# Designing a minibinder against a bacterial NUDIX domain-containing protein

The target is a bacterial NUDIX domain-containing protein.

Target sequence: MARSTADPSVKQTAGTLLYRFKKKNLEVLLVHPSGNYNKKSPWSIPKGLPDEGEDLEDAARRETEEETGVTPGDLETLGYVEYTKSRKRVHCFAGPSPKDAAPSCTSWEVDRAEFVVMEDAKKIIHPDQFPLLLRLEDLLNEERPRKSKK

Starting binder sequence: QPDIAKDFLSFVKHLDDYDDSEAEEHLKEMEEVLEDLIRQNPEQIKDARELLEKARKKVEENGPSPEQQALVNAFIERIAAVAEEVEAKNQ

This is the structural model for those sequences.
Amino acid sequence: MARSTADPSVKQTAGTLLYRFKKKNLEVLLVHPSGNYNKKSPWSIPKGLPDEGEDLEDAARRETEEETGVTPGDLETLGYVEYTKSRKRVHCFAGPSPKDAAPSCTSWEVDRAEFVVMEDAKKIIHPDQFPLLLRLEDLLNEERPRKSKK
Amino acid sequence: QPDIAKDFLSFVKHLDDYDDSEAEEHLKEMEEVLEDLIRQNPEQIKDARELLEKARKKVEENGPSPEQQALVNAFIERIAAVAEEVEAKNQ
Repeated sequence: MARSTADPSVKQTAGTLLYRFKKKNLEVLLVHPSGNYNKKSPWSIPKGLPDEGEDLEDAARRETEEETGVTPGDLETLGYVEYTKSRKRVHCFAGPSPKDAAPSCTSWEVDRAEFVVMEDAKKIIHPDQFPLLLRLEDLLNEERPRKSKK
Repeated sequence: QPDIAKDFLSFVKHLDDYDDSEAEEHLKEMEEVLEDLIRQNPEQIKDARELLEKARKKVEENGPSPEQQALVNAFIERIAAVAEEVEAKNQ
């Protein structure tokens, strides 16, 4: 059984997977950590630790705004992933990007904040976060009307 | 020119991105830079100690693997020892 999100021995972080369609291509908002030692680091969803008393979705929204300047709209949980080495959990809330969102690096800890085409996102995202991209695709396929029905 | 303090804190925040040998190698490089800065700028020892405390908080908050936590904690202890040595010599 999965451990409870209330387990104090497991670090909990929360972030958002915001998406959009640009010229029919699915894109997702990712960030890259700043710093000379992190140049080869993988990209990540914007995320961070909840403040005291903050629920996970509120933390995901706040961290996304702090790291990218984008204010998330409606969100739906994609569950969490557990990192293989640290065992920490990254909870993910996905939703459509606000119209005309223009991400920028609004935190010194981020040196890139960009919508990335899904094909490329799969190549550069943190390996332990990769399943979140697959879950987003599954969610969007289940919610999109089929051409034969329309 | 690079801001070693921001580089170090950002590195610590993202320890999960590194295998242990990579993390250890980067820590050795940063240790040399920080040690040299402390030795050349003893008046900045207070700033170095504040940086080490921020790093402890980042390790606690971001929960890297126990092995990587040990690497960073050992680094912190070594830099703290350099700061003590330099402070004593500049009396």

All structures and binding effects described here are computed rather than measured.

## The first helix and the loop that follows it

The first candidate carries F11I, in the binder's first helix. In this model, the substitution appears to leave the binder much worse at binding the target. Phe11 rests against the target's Tyr37, and so does Ile11, but hydrogen bonds disappear between the binder's Ser10 backbone and target Asn38, and between the binder's Asp17 and target Ser41. A smaller, branched side chain probably seats the helix less well than a flat aromatic ring does.

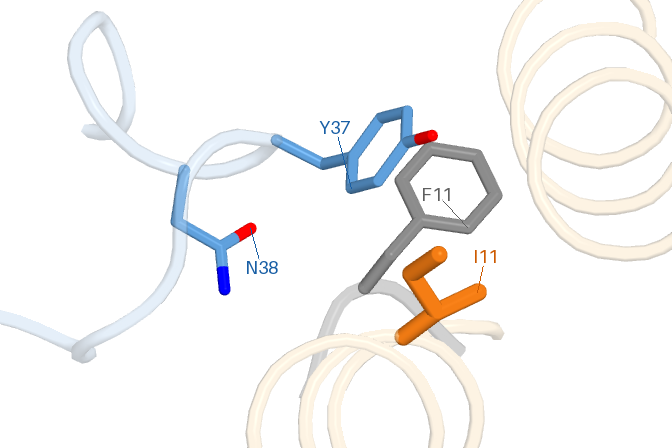
F11I beside target Tyr37 and Asn38, with the old side chain in gray, the new one in orange and the target's residues in blue. The close-ups each come from a single predicted structure, whose polar contacts are dashed; the text goes by what most predictions agree on, which may be fewer bonds.

The next candidate combines D7N, in the same helix, with D16Y, in the following loop. When the pair is modeled, the complex is strongly destabilized, and no reliable binding arrangement emerges. In the parent sequence, Asp7 hydrogen-bonds to the target's Asn36, including its backbone, and lies against Tyr37. Asp16 touches the target's Tyr83, hydrogen-bonds to Ser86 and forms a salt bridge with Lys88. Each substitution removes a negative charge, and tyrosine also adds bulk, so either could be responsible.

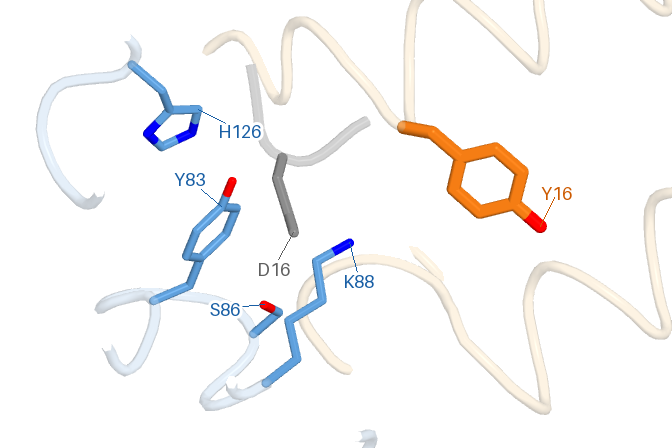
D16Y, with the variant laid onto the parent's pose, near target Tyr83, Ser86, Lys88 and His126.

## The loop after the third helix

For G63Q, the predicted binding outcome against the parent sequence is a loss. The binder's Gly63 only grazes the target's Lys11, Ser86 and Lys88. Gln63 keeps just the faint contact with Lys11, and the backbone of the binder's Glu60 loses its hydrogen bond to that lysine. Glycine can adopt backbone angles that other residues resist, and this loop may depend on that freedom.

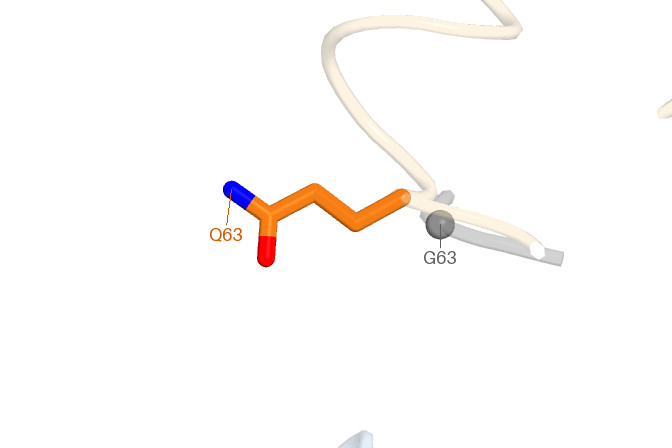
G63Q, with the old binder laid onto the new pose and no target residue close enough to be drawn.

## Around the target's Asn36 and Tyr37

Per the model, binding after H26E and E29D, both in the second helix, moves sharply downward. His26 and Glu29 both lean on the target's Tyr37. Glu26 still does, while the shorter Asp29 hardly reaches it. Some contacts form elsewhere, but the binder's Lys58 loses its salt bridge to target Glu109, and its Asp17 and Tyr18 lose hydrogen bonds to target Ser41 and Lys85. Such scattered changes suggest that the binder shifts, though neither substitution can be singled out.

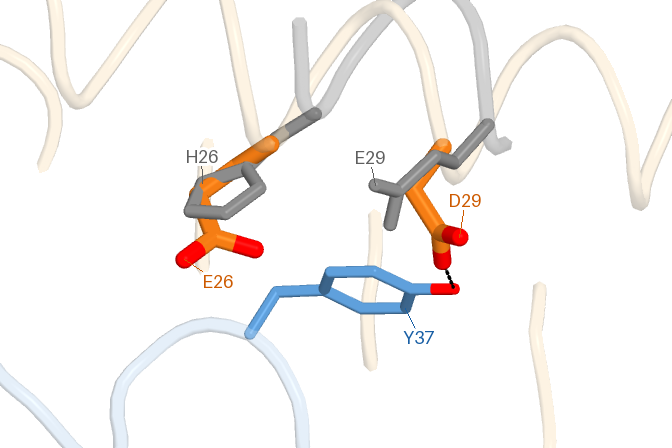
H26E and E29D beside the target's Tyr37.

Another candidate pairs D16Y with H26V. In this model, it appears far worse at binding, with no dependable placement on the target. Tyrosine cannot reproduce the salt bridge from Asp16 to target Lys88, and valine lacks the ring that His26 offers to target Tyr37. Both candidates containing D16Y lose a defined pose, which casts suspicion on it, although it is never tested alone.

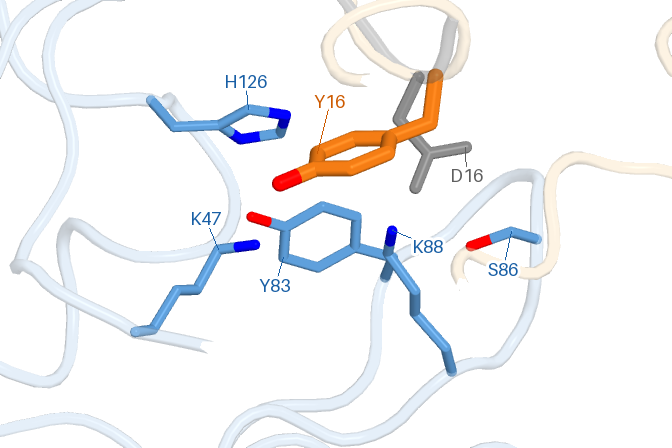
D16Y, with the variant laid onto the parent's pose, near target Lys47, Tyr83, Ser86, Lys88 and His126.

When D7K is modeled on its own, the complex is severely destabilized and its geometry becomes uncertain. Asp7 is a short hydrogen-bond acceptor set against the target's Asn36, whereas lysine is a long, positively charged donor. This one change is enough to upset the prediction, which suggests that the site needs a compact acceptor.

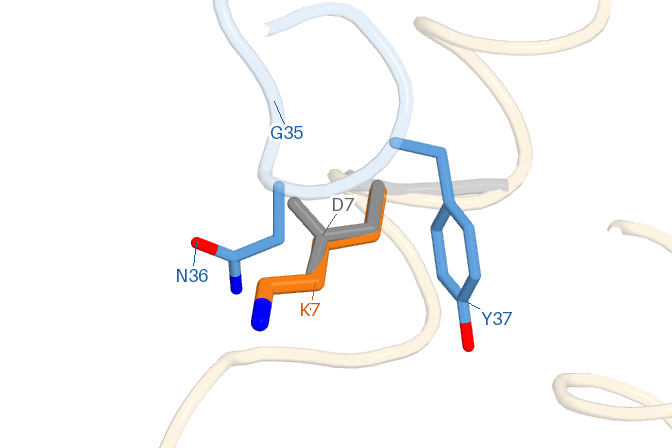
D7K, with the variant laid onto the parent's pose, near target Gly35, Asn36 and Tyr37.

## The target's Lys85 loop and the surfaces on either side

For A23I, in the second helix, together with S65L, in the loop after the third, the predicted outcome is a gain. Position 23 has no consistent contact with the target before or after. Ser65 touches the target's Lys85, while Leu65 covers both Lys85 and Ser86, plausibly because leucine suits the nonpolar stem of a lysine side chain. The binder's Asp16 also settles against those residues, and its Asn62 now hydrogen-bonds to target Lys88 through the side chain instead of the backbone.

In exchange, the binder's Tyr18 and Asp20 give up polar links to target Lys85, and Glu60 loses its backbone bond to target Lys11. Leu65 offers the more visible explanation, but Ile23 could contribute from within the binder's fold. Both substitutions are carried forward in the new parent sequence.

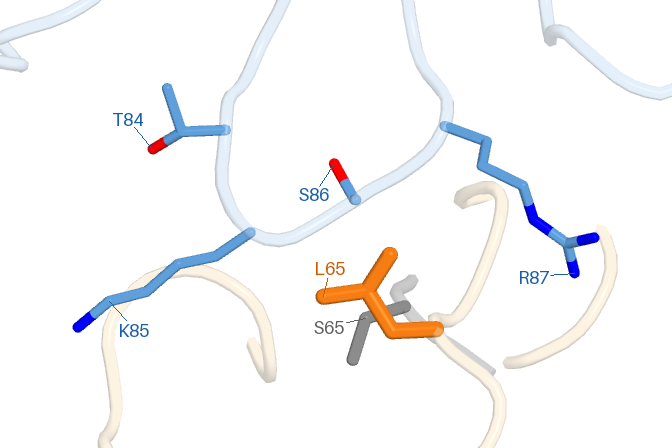
S65L beside target Thr84, Lys85, Ser86 and Arg87.

Per the model, binding after D7P and E60F falls steeply relative to this parent, and no trustworthy pose remains. Glu60, in the third helix, now only brushes the target's Lys11, so it has little direct contact to lose. Proline at position 7 removes the side chain that bonds to target Asn36 and may distort the first helix. That makes it the likelier cause, though the pair does not prove it.

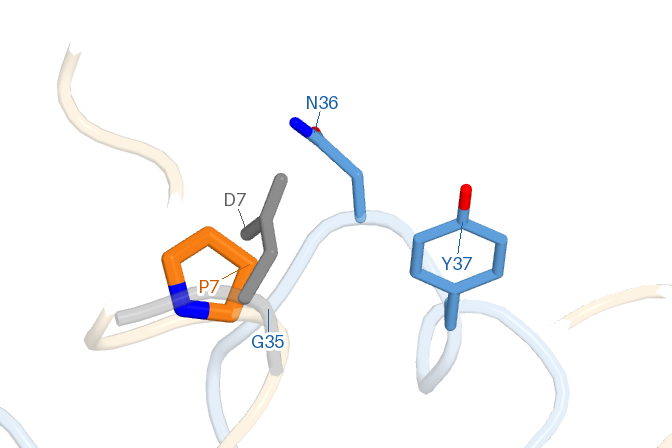
D7P, with the variant laid onto the parent's pose, near target Gly35, Asn36 and Tyr37.

The next candidate carries E60R and G63M. In this model, they appear to leave the binder much worse at binding. Arg60 has no lasting target contact. Gly63, which in this parent makes a backbone-to-backbone hydrogen bond with the target's Arg87, becomes a methionine lying against the target's Ser9 and Lys11 instead. The binder's Ser10 and Asp17 also lose hydrogen bonds. The result fits a preference for glycine at position 63, but placing a positive charge near target Lys11 could also hurt.

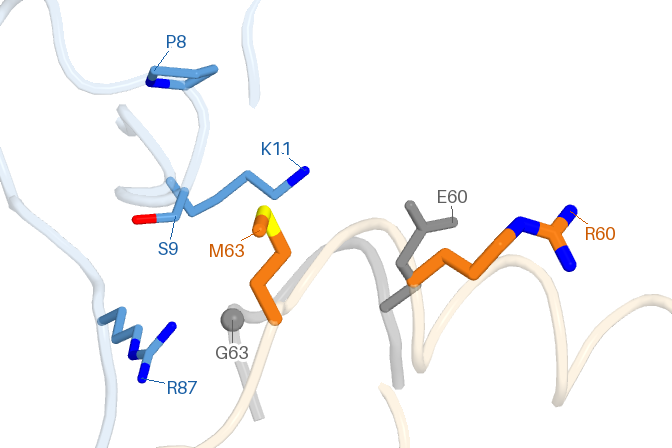
G63M and E60R near target Pro8, Ser9, Lys11 and Arg87.

When D16E is modeled, the complex is destabilized. Glu16 keeps the contact with target Tyr83, the hydrogen bond to Ser86 and the salt bridge to Lys88, but no longer fits snugly against Lys85 and Ser86. The binder's Glu60 regains its bond to target Lys11, while its Asp17, Asn62 and Gly63 lose theirs to target Ser41, Lys88 and Arg87. The charge is unchanged, so the extra methylene group probably disturbs the spacing.

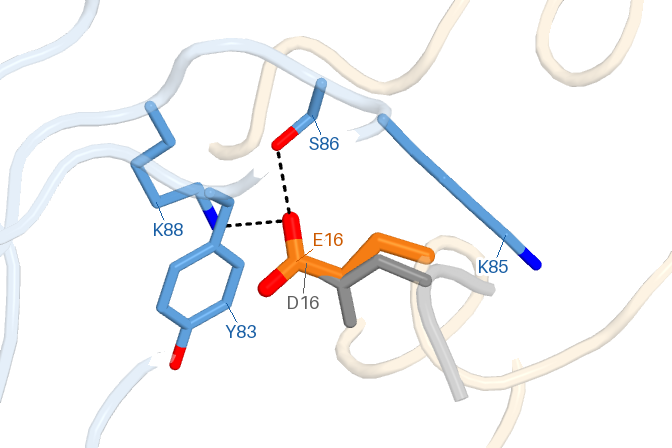
D16E among target Tyr83, Lys85, Ser86 and Lys88.

## Side chains that face the target's Tyr37

The predicted binding outcome for F11Y, compared with the parent sequence, is a loss. Tyr11 sits against the target's Tyr37 as Phe11 does. The binder's Asp7 slips from target Tyr37 toward Gly35, its Leu9 reaches target Trp108, and its Asn62 loses the bond to target Lys88. Since isoleucine also fares poorly here, the site seems to prefer a ring with no added hydroxyl.

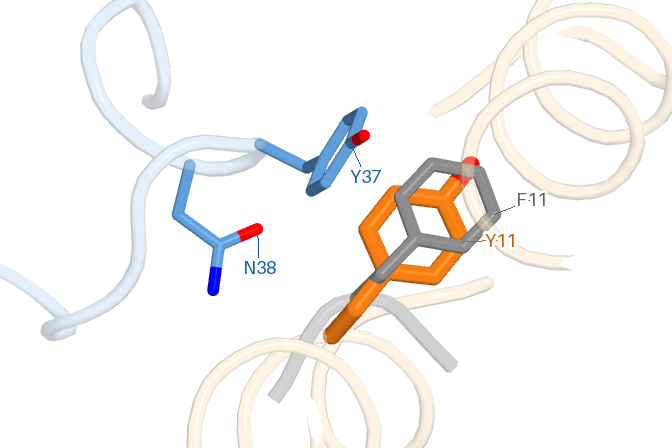
F11Y beside target Tyr37 and Asn38.

Per the model, binding after E29D and E60F moves downward. Both positions actually gain contact: Asp29 meets the target's Tyr37 and Phe60 meets its Lys11, where the glutamates make only glancing approaches. The binder's Asn62 loses its hydrogen bond to target Lys88, but the contacts do not fully explain the result. Touching more of the target is no guarantee of better predicted binding.

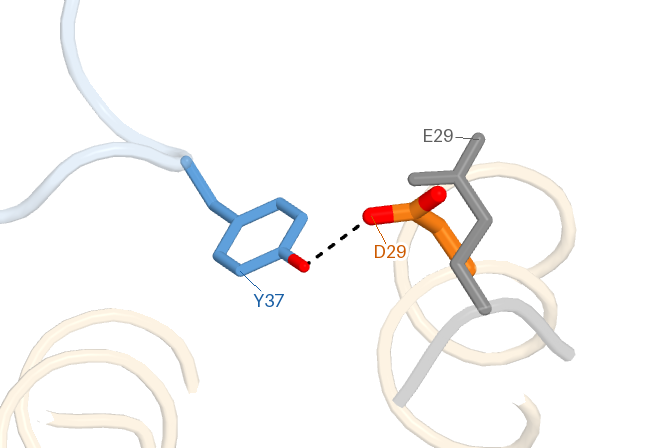
E29D beside the target's Tyr37.

## The loop between the first and second helices

In this model, Y18I appears to leave the binder far worse at binding. Tyr18 hydrogen-bonds to the backbone of the target's Tyr37 and to Asn38. Isoleucine has neither the reach nor the hydroxyl, and it only skims those residues and Lys85. The neighboring Asp17 also comes away from target Ser41 and Pro42, suggesting that Tyr18 holds this binder loop in place.

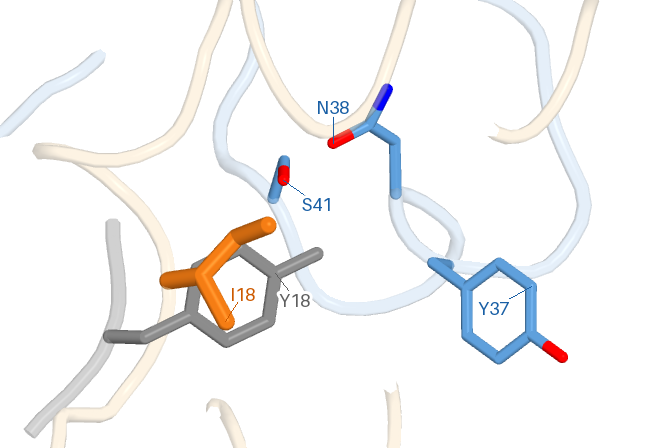
Y18I near target Tyr37, Asn38 and Ser41.

When D19P is modeled, the complex is greatly destabilized. In the parent sequence, Asp19 forms a salt bridge with the target's Lys85, which Pro19 scarcely contacts. The binder's Asp16 loses its contact with that lysine, and its Asp17 and Asn62 lose hydrogen bonds. Both the missing charge and proline's rigid backbone may contribute.

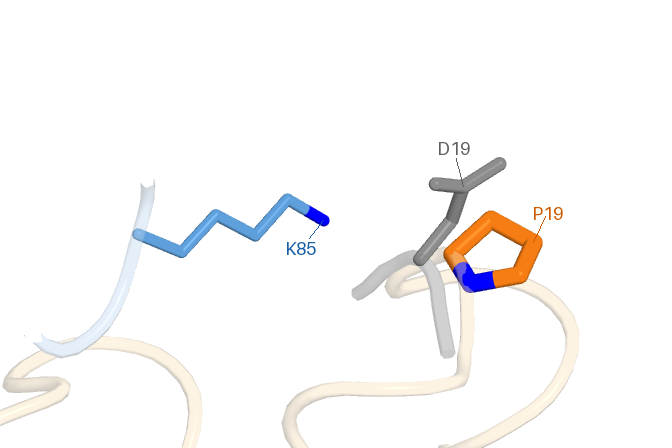
D19P beside the target's Lys85.

For D17S, the predicted outcome against the parent sequence is a gain, and the substitution is kept. Ser17 stays against the target's Pro42 but gives up the hydrogen bond that Asp17 makes to Ser41. The backbone of the binder's Asp16 now bonds to target His126, and its Glu29 closes in on target Tyr37. A small, neutral residue may let this acidic loop settle more comfortably. The bond to Ser41, lost in several poorer candidates too, is apparently dispensable.

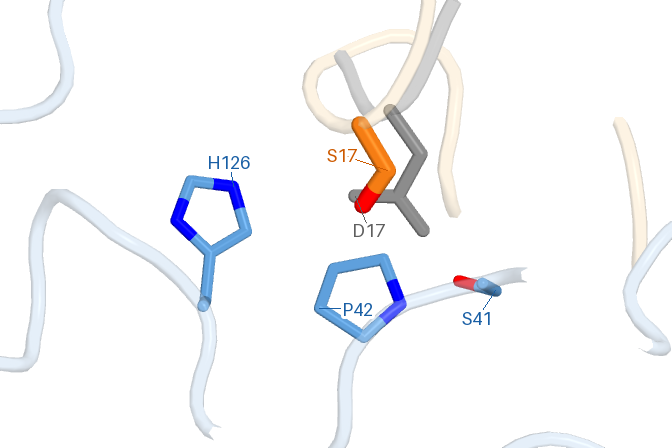
D17S near target Ser41, Pro42 and His126.

## The complete interface

The best design carries D17S, A23I and S65L. It is predicted to bind far better than the starting binder, and its interface is modeled with confidence.

Final binder sequence: QPDIAKDFLSFVKHLDSYDDSEIEEHLKEMEEVLEDLIRQNPEQIKDARELLEKARKKVEENGPLPEQQALVNAFIERIAAVAEEVEAKNQ

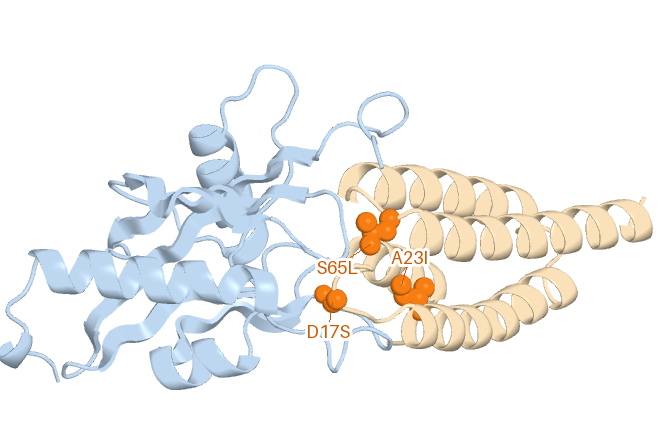
The whole final complex, with the target in pale blue, the binder in pale orange and the side chains that differ from the start as orange spheres.

Along the target's Asn36, Tyr37 and Asn38, the predictions favor a short acceptor at binder position 7 (Asp), a plain aromatic ring at 11 (Phe) and a hydrogen-bonding ring at 18 (Tyr). The binder's His26, Glu29 and Met30 also surround Tyr37. Its Ser10 bonds to target Asn38, and its Lys13 and Lys58 pair with target Glu109, though none of these six is varied alone.

At the target's Lys85 to Lys88, the predictions favor aspartates at binder positions 16 and 19, glycine at 63 and leucine at 65, the last tested only alongside Ile23. Beside target Pro42, they prefer a small, neutral serine to aspartate at position 17. They argue against reversing the charge at position 7, lengthening the side chain at 16, replacing the rings at 11 and 18 with isoleucine, adding a hydroxyl at 11, putting proline at 19 or placing a long side chain at 63.